The target is an ABM domain-containing protein from Sphingomonadaceae.

Target sequence: MMVNMKMALGMAAALAMAAPAAAAEYDGVVAHILAKPGKRDALIDAMRPLVAMKGCIDLVIAKDSQNEDGIWLTEIWASKQLHEEAAKGEVFTKALVNMRPLMVSIDQNYKTVPVFGTRLK

Starting antibody Fv, with heavy (HC) and light (LC) chains each numbered sequentially: VH: QVQLQESGPGLVKPSQTLSLSCTVSGGSVSSRDYMWSWIRQYPGKGLEWIGYIAYGGITNYNPSLKSRITISQHTSENQFSLKLNSVTVADTAVYYCARTNLGDTPGYDFDIWGQGTMVTVSS VL: QSVLTQPPSASGSPGQSVTISCTGTSSDVGRFFDFSWYQHHPGKAPKLIISEDNKRPSGVPDRFSGSKSGNTASLTVSGLQAEDEAEYYCSSSEIFFNYVFGGGTKLTVL

Backbone model:
């Protein structure tokens, strides 16, 4: 998850398994962000730099069609490790400083394992 | 001008559900400019945030209590409520309701509090 | 997980200054959100005295000041008066907007 990805503890306890034979699994997030009243467009603008995060295959920011202050967020990462590294990175940290004062909550947050998609290779 | 007042039973038996209401005076519980929290204080100890409700019924709960909490708005009574299921002696506390003003940046503080209501969980 | 650590007590004589610290743990508390401070006299509602790390709400005496350095917030009460004897709590939030309070500091005016 973009805001909480520093806390991901996906240690591969069974490292004797076949993990070395394939590329790391994709890592994904689906989240809903509630902006302060009247601040959704400003928040979306503050999120635009996030597209430059290393290891992020796709980032989709969508207005919630049923809540004028809501934003749906989908992230696809090349690996959990690259996601965790980006969470410590300057791109994310600078964006979060500008996003934080415009937000009310991240009221839905789901970890996913992307399986396939048009931008997944 | 805006005032908050907690109400509910002072004594609840273990395993029952604690139900509290907070009445808002001088403002509207349904205003998009505010969100409304429940906070409790253990006897002789510190404060613990329980959760909030924002406009549109959007809630967020303390992860340690989430499975037992329901916070709801009641617009016709200009109130918001807390239900805490399956209480134990550890839930004995003074319960406060509080307001956050979303119009101010950054809007993360509790600028108005109720007077609090003591709830004891005992047989 | 995230904890705000305050000293359990502080004291000073009338007219002196006292500083109360509030330190976040290794989580990102305080890094992404501002600190606030609350004054709590027994039997009364808590009162917001510092918002946004260093701002006083209307009606709060200017002898109360706040600052932040890194993950540590500080509340300074200068020119101590008898009515400043109270419990003081810092507050901030975690990344998921989970609001947290410090354990509180009982300030005694000698």
């Amino acid at each position: 998850m973009m805001v909480n990805m520093k806390m991901a503890l996906g240690m591969a306890a069974a490292l004797a398994m076949a993990a070395p034979a394939a590329a790391a699994e994709y890592d994904g997030v689906v989240a809903h962000i509630l902006a302060k009243p009247g601040k959704r467009d400003a928040l979306i603008d503050a999120m635009r730099p996030l597209v430059a995060m290393k290891g992020c295959i796709d980032l989709v920011i969508a207005k919630d069609s049923q809540n004028e202050d809501g934003i749906w967020l989908t992230e696809i990462w090349a690996s959990k490790q690259l996601h965790e590294e980006a969470a410590k990175g300057e791109v994310f940290t600078k964006a979060l400083v500008n996003m934080r004062p415009l937000m009310v909550s991240i009221d839905q947050n789901y970890k996913t394992v992307p399986v396939f998609g048009t931008r997944l290779k | 001008q805006v005032q908050l007042q907690e109400s509910g039973p002072g004594l609840v038996k273990p395993s029952q559900t604690l139900s509290l209401s907070c009445t808002v005076s001088g403002g509207s519980v349904s205003s998009r400019d505010y969100m409304w929290s429940w906070i409790r204080q253990y006897p002789g100890k510190g404060l613990e945030w329980i959760g909030y409700i924002a406009y549109g019924g959007i809630t967020n709960y303390n992860p340690s209590l989430k499975s037992r909490i329901t916070i709801s708005q009641h617009t016709s009574e200009n109130q918001f409520s807390l239900k805490l299921n399956s209480v134990t002696v550890a839930d004995t506390a003074v319960y406060y309701c509080a307001r956050t003003n979303l119009g101010d940046t950054p809007g993360y503080d509790f600028d108005i509090w109720g007077q609090g209501t003591m709830v004891t969980v005992s047989s | 997980q995230s904890v705000l650590t305050q000293p359990p007590s502080a004291s000073g004589s009338p007219g002196q200054s006292v500083t109360i610290s509030c330190t976040g743990t290794s989580s990102d508390v305080g890094r992404f959100f501002d600190f606030s401070w609350y004054q709590h006299h027994p039997g009364k509602a808590p009162k917001l005295i510092i918002s946004e790390d260093n701002k006083r709400p209307s009606g709060v005496p200017d002898r109360f000041s706040g600052s932040k350095s890194g993950n540590t917030a500080s509340l300074t009460v200068s020119g101590l008066q008898a009515e400043d004897e109270a419990e003081y709590y810092c507050s901030s939030s975690e990344i998921f907007f989970n609001y947290v309070f410090g354990g509180g500091t009982k300030l005694t005016v000698l």

All structures and changes in binding described here are computational predictions, not measurements.

## Step 1: LC 94

Q: What does LC Glu94Asp, in CDR-L3, do to the starting design?

A: Predicted binding is much stronger, and the variant becomes the incumbent, the design on which further edits build. Glu94 has no steady target contact, whereas Asp94 hydrogen-bonds through its backbone to target Arg100. HC Tyr108 stops packing against that arginine. The shorter side chain may suit the loop's shape, though the contacts alone do not explain so large a gain.

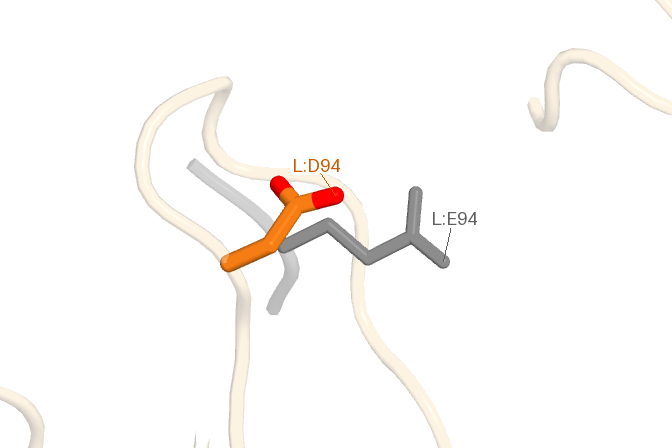
LC Glu94Asp, with the old side chain gray and the new one orange; target residues, blue in close-ups, are too distant to appear here. These views use one predicted model apiece and draw its polar contacts as dashes; the discussion ignores those that don't recur across predictions.

## Step 2: HC 32 and LC 97

Q: How does HC Arg32Tyr in CDR-H1 fare alongside LC Phe97Asn in CDR-L3?

A: The pair underperforms badly in silico and is dropped. In the incumbent, HC Arg32 rests against target Pro37 and forms a salt bridge with Asp69, while LC Phe97 lies against target Arg100, Met103, Val104 and Ser105. The variant cannot be placed reliably on the target, and neither edit can be blamed alone.

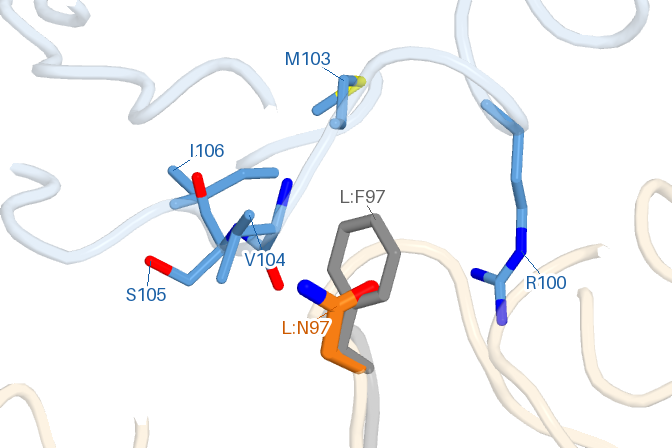
LC Phe97Asn, overlaid on the incumbent's pose, with target Arg100 and Met103 through Ile106.

## Step 3: LC 95

Q: What follows from LC Ile95Thr in CDR-L3?

A: The edit is expected to hurt, so isoleucine stays. Ile95 packs against target Leu96, while threonine only grazes target Arg100. A smaller, more polar side chain probably makes a poorer partner for the leucine on this helix.

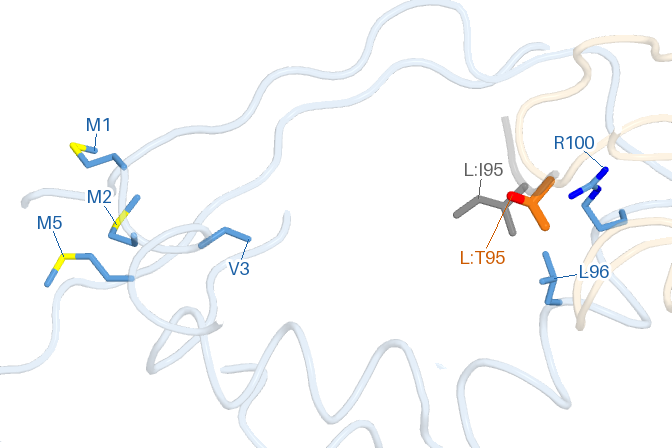
LC Ile95Thr with target Leu96, Arg100 and residues near the N-terminus.

## Step 4: LC 97

Q: LC Phe97Tyr adds a hydroxyl in CDR-L3. What is the effect?

A: It is predicted to be severely damaging and is not kept. Phenylalanine covers target Arg100 and Met103 through Ser105, but the tyrosine variant has no dependable modelled placement. The site may lack room or a polar partner for the hydroxyl.

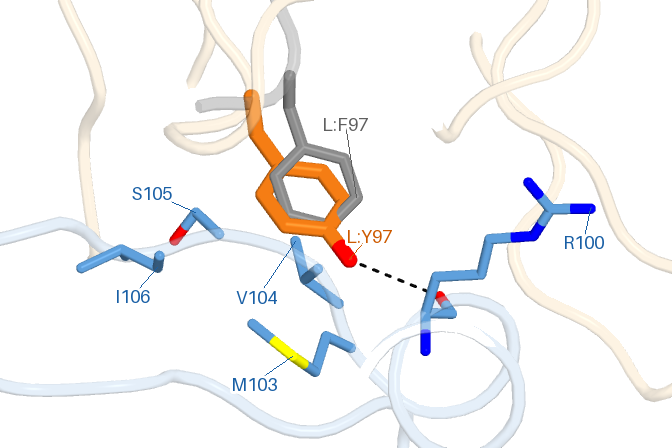
LC Phe97Tyr with target Arg100 and Met103 through Ile106.

## Step 5: LC 96

Q: How does LC Phe96Asn, in CDR-L3, compare with the incumbent?

A: Predicted binding is weaker, and the incumbent stands. Phe96 packs against target Asn4, Met5 and Ile106. Asparagine instead hydrogen-bonds to the backbone of Met5, and LC Phe33 loses its contact with target Leu96. The new bond apparently cannot repay the lost packing.

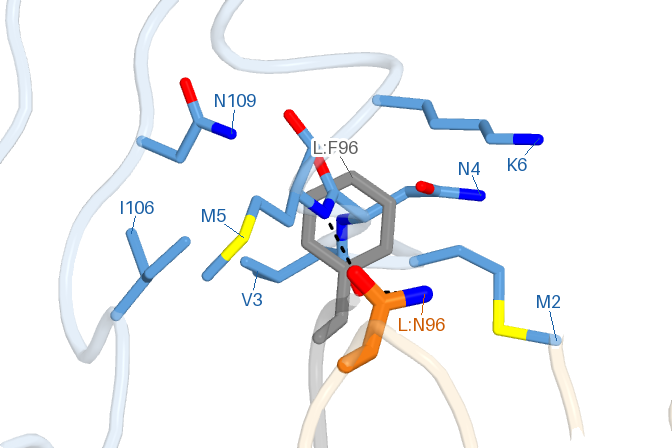
LC Phe96Asn with target Met2 through Lys6, Ile106 and Asn109.

## Step 6: LC 96

Q: What about LC Phe96Ile at the same position?

A: This edit also underperforms in silico, so Phe96 remains. Isoleucine still meets target Ile106 but not Asn4 or Met5, and LC Asp94 loses its hydrogen bond to target Arg100. Added packing, by HC Tyr108 on target Arg100 and LC Phe97 on target Ile106, does not compensate. Both replacements suggest that the ring's reach matters, beyond being nonpolar.

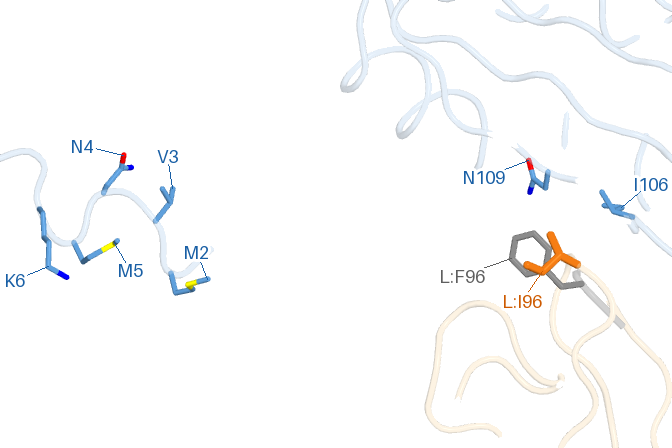
LC Phe96Ile with target Met2 through Lys6, Ile106 and Asn109.

## Step 7: HC 35 and LC 30

Q: What happens when HC Met35Arg in CDR-H1 joins LC Gly30Leu in CDR-L1?

A: The pair outperforms the incumbent in silico, and both edits carry forward. Neither old residue contacts the target consistently. HC Arg35 now packs against target Val104 and hydrogen-bonds to its backbone, while HC Tyr52 loses its own bond there. LC Leu30 supplies a nonpolar partner for target Phe92. Either edit, or both, could account for the gain.

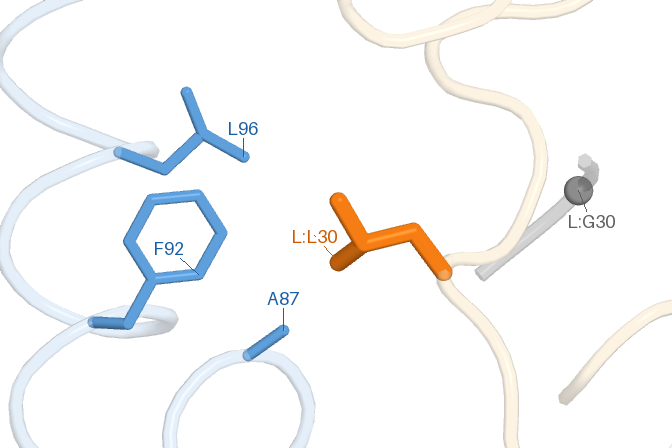
LC Gly30Leu, with the old binder overlaid on the new pose, beside target Ala87, Phe92 and Leu96.

## Step 8: HC 52 and LC 95

Q: How do HC Tyr52Leu in CDR-H2 and LC Ile95Val in CDR-L3 fare together?

A: The predicted effect is strongly negative, and both are discarded. HC Tyr52 packs against and hydrogen-bonds to target Ser105, whereas leucine, lacking ring and hydroxyl, makes no lasting contact. LC Val95 retains isoleucine's contact with target Leu96 but no longer reaches Phe92. A salt bridge from HC Asp104 to target Lys39 also disappears. Each edit's share of the loss is unknown.

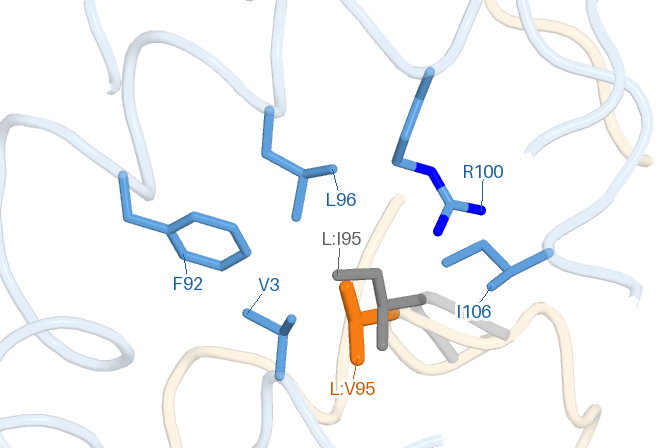
LC Ile95Val with target Val3, Phe92, Leu96, Arg100 and Ile106.

## Step 9: LC 97

Q: What does LC Phe97Leu do in CDR-L3?

A: Predicted binding is far weaker, leaving the incumbent in place. Leucine keeps contact with target Val104 but gives up Arg100, Met103 and Ser105. A broad, flat ring seems to span this surface in a way that a branched side chain cannot.

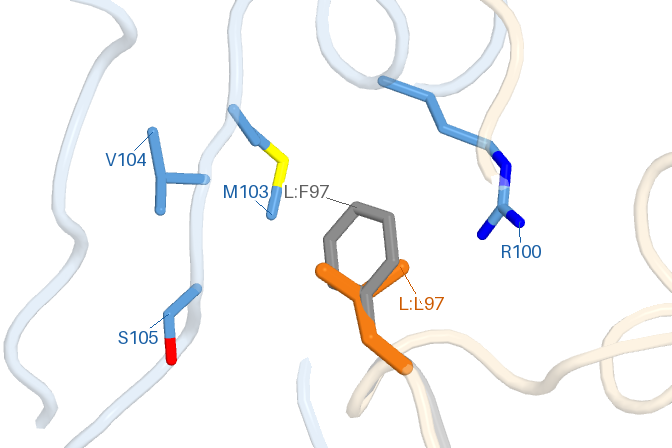
LC Phe97Leu with target Arg100, Met103, Val104 and Ser105.

## Step 10: HC 32

Q: What is the result of HC Arg32Leu in CDR-H1?

A: It is predicted to be damaging, so arginine is retained. Leucine preserves the packing against target Pro37 but cannot form arginine's salt bridges with Glu68 and Asp69. Losing the positive charge beside this acidic loop is the likely cost.

Other contacts shift too. HC Tyr55 gains target Val104 and LC Ile95 gains target Ile106, while HC Arg35 and Ile58 stop packing against target Val104 and Asp107, respectively. HC Asp104 loses its bridge to target Lys39.

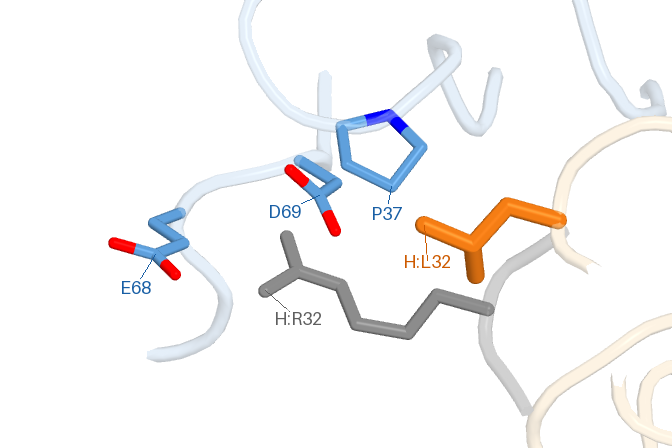
HC Arg32Leu with target Pro37, Glu68 and Asp69.

## Step 11: HC 55

Q: How does the design respond to HC Tyr55Arg in CDR-H2?

A: The edit is predicted to be tolerated, with about the same result as the incumbent, which stays. Tyrosine packs against target Leu34 and hydrogen-bonds to Asp69, while arginine forms a salt bridge with Asp69. The charge pairing may roughly offset the contacts it replaces.

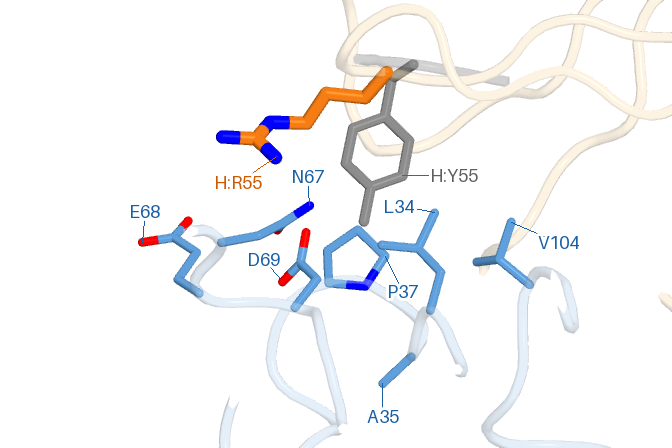
HC Tyr55Arg with target residues including Leu34, Pro37 and Asp69.

## Step 12: LC 28 and LC 97

Q: What comes of combining LC Asp28Trp in CDR-L1 with LC Phe97Ile in CDR-L3?

A: The combination is expected to hurt greatly and is set aside. LC Asp28 has no stable target contact to lose, whereas LC Phe97 covers target Arg100 and Met103 through Ser105. No trustworthy bound arrangement emerges for the variant. Removing the ring is a plausible cause, given step 9, but the tryptophan may contribute.

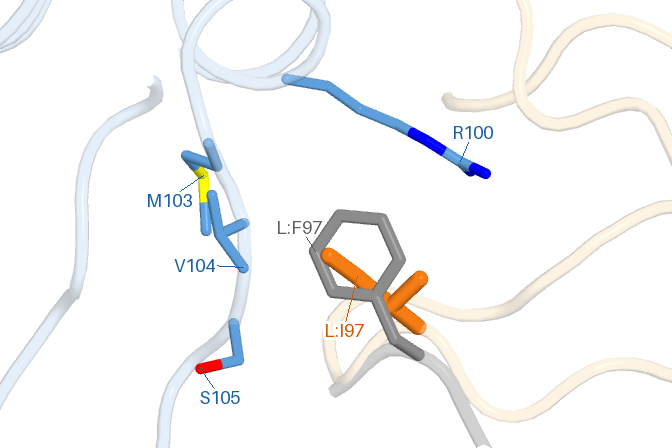
LC Phe97Ile with target Arg100, Met103, Val104 and Ser105.

## Step 13: LC 94

Q: What is the effect of LC Asp94Ala in CDR-L3?

A: The variant underperforms by a wide margin in silico, so Asp94 stays. Alanine makes the same hydrogen bond from its backbone to target Arg100, so the contacts do not explain the result. Since glutamate and alanine both fare much worse, aspartate's combination of length and charge may support the loop's conformation.

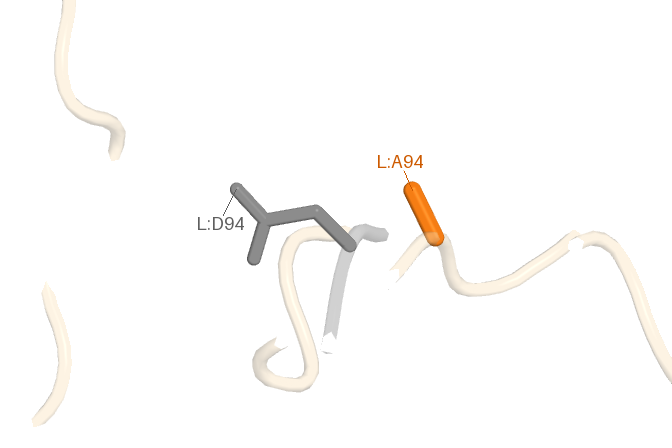
LC Asp94Ala, with no target residue near enough to be drawn.

## Step 14: HC 55 and LC 30

Q: What happens with HC Tyr55Arg in CDR-H2 plus the reversion LC Leu30Gly in CDR-L1?

A: The predicted effect is negative, and neither edit is adopted. Glycine gives up leucine's packing against target Phe92. HC Arg55 only brushes target Asn67 and Glu68, in place of tyrosine's contacts with Leu34 and Asp69, and the bridge from HC Asp104 to target Lys39 is lost. Because HC Tyr55Arg alone is about neutral, removing LC Leu30 is the likelier cause, although the arginine also sits differently here.

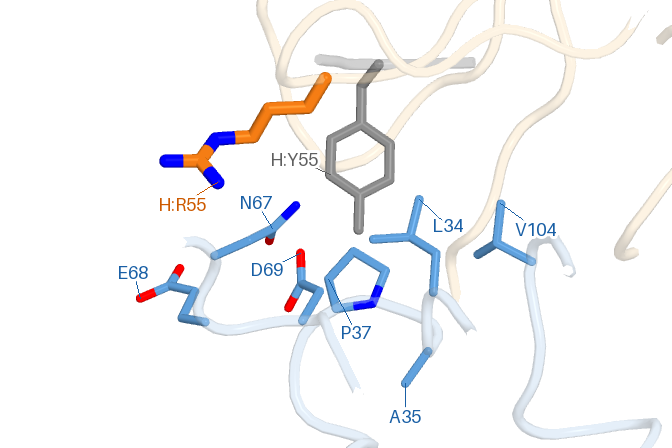
HC Tyr55Arg with target residues including Leu34, Asn67, Glu68 and Asp69.

## Step 15: HC 33

Q: How does HC Asp33Tyr, in CDR-H1, compare with the incumbent?

A: It is predicted to be advantageous and is kept. Aspartate has no regular target contact, while tyrosine packs against target Pro37. Aromatic rings often pair well with proline, which may explain the gain. The bridge from HC Asp104 to target Lys39 disappears here too, suggesting that it is dispensable.

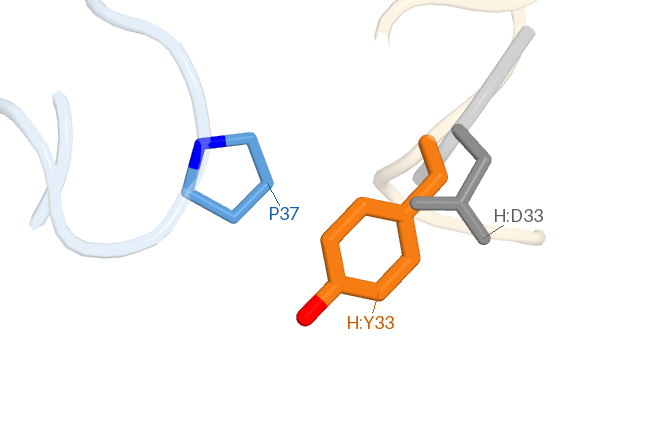
HC Asp33Tyr with target Pro37.

## The resulting design

The best design overall carries HC Asp33Tyr, HC Met35Arg, LC Gly30Leu and LC Glu94Asp. Its predicted binding is much stronger than that of the starting design, and its interface is modelled with confidence.

Final sequence: VH: QVQLQESGPGLVKPSQTLSLSCTVSGGSVSSRYYRWSWIRQYPGKGLEWIGYIAYGGITNYNPSLKSRITISQHTSENQFSLKLNSVTVADTAVYYCARTNLGDTPGYDFDIWGQGTMVTVSS VL: QSVLTQPPSASGSPGQSVTISCTGTSSDVLRFFDFSWYQHHPGKAPKLIISEDNKRPSGVPDRFSGSKSGNTASLTVSGLQAEDEAEYYCSSSDIFFNYVFGGGTKLTVL

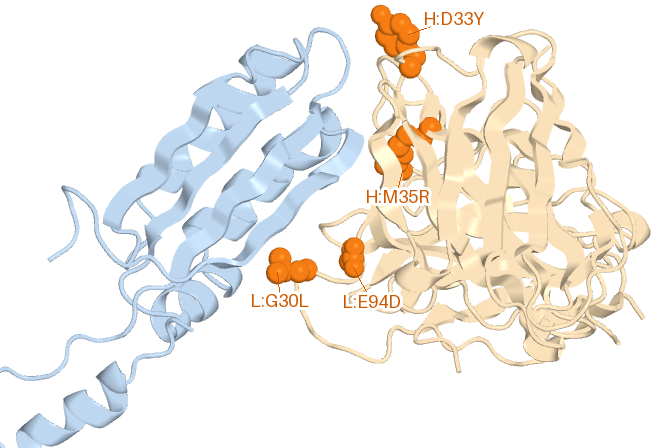
The whole final complex, with the target pale blue, the binder pale orange and side chains that differ from the start as orange spheres.

## What this target wants

The predictions favor a binder that covers target Arg100 and Met103 through Ile106, largely with CDR-L3. They prefer phenylalanine at LC 97, where even tyrosine or leucine is very costly, phenylalanine at LC 96 and aspartate at LC 94. HC Arg35, Tyr52 and Tyr108 add hydrogen bonds and packing in this region, though their individual contributions are not isolated.

Against target Phe92 and Leu96, the predictions favor sizeable nonpolar side chains, namely LC Ile95 and probably LC Leu30. At the target's loops, they favor a positive HC Arg32 facing Glu68 and Asp69, and an aromatic HC Tyr33 against Pro37. HC 55 is more permissive, accepting tyrosine or arginine.

The edits to avoid, by these predictions, are those that shrink the light chain's packing residues or make them more polar, replace LC Asp94, or remove the charge at HC 32.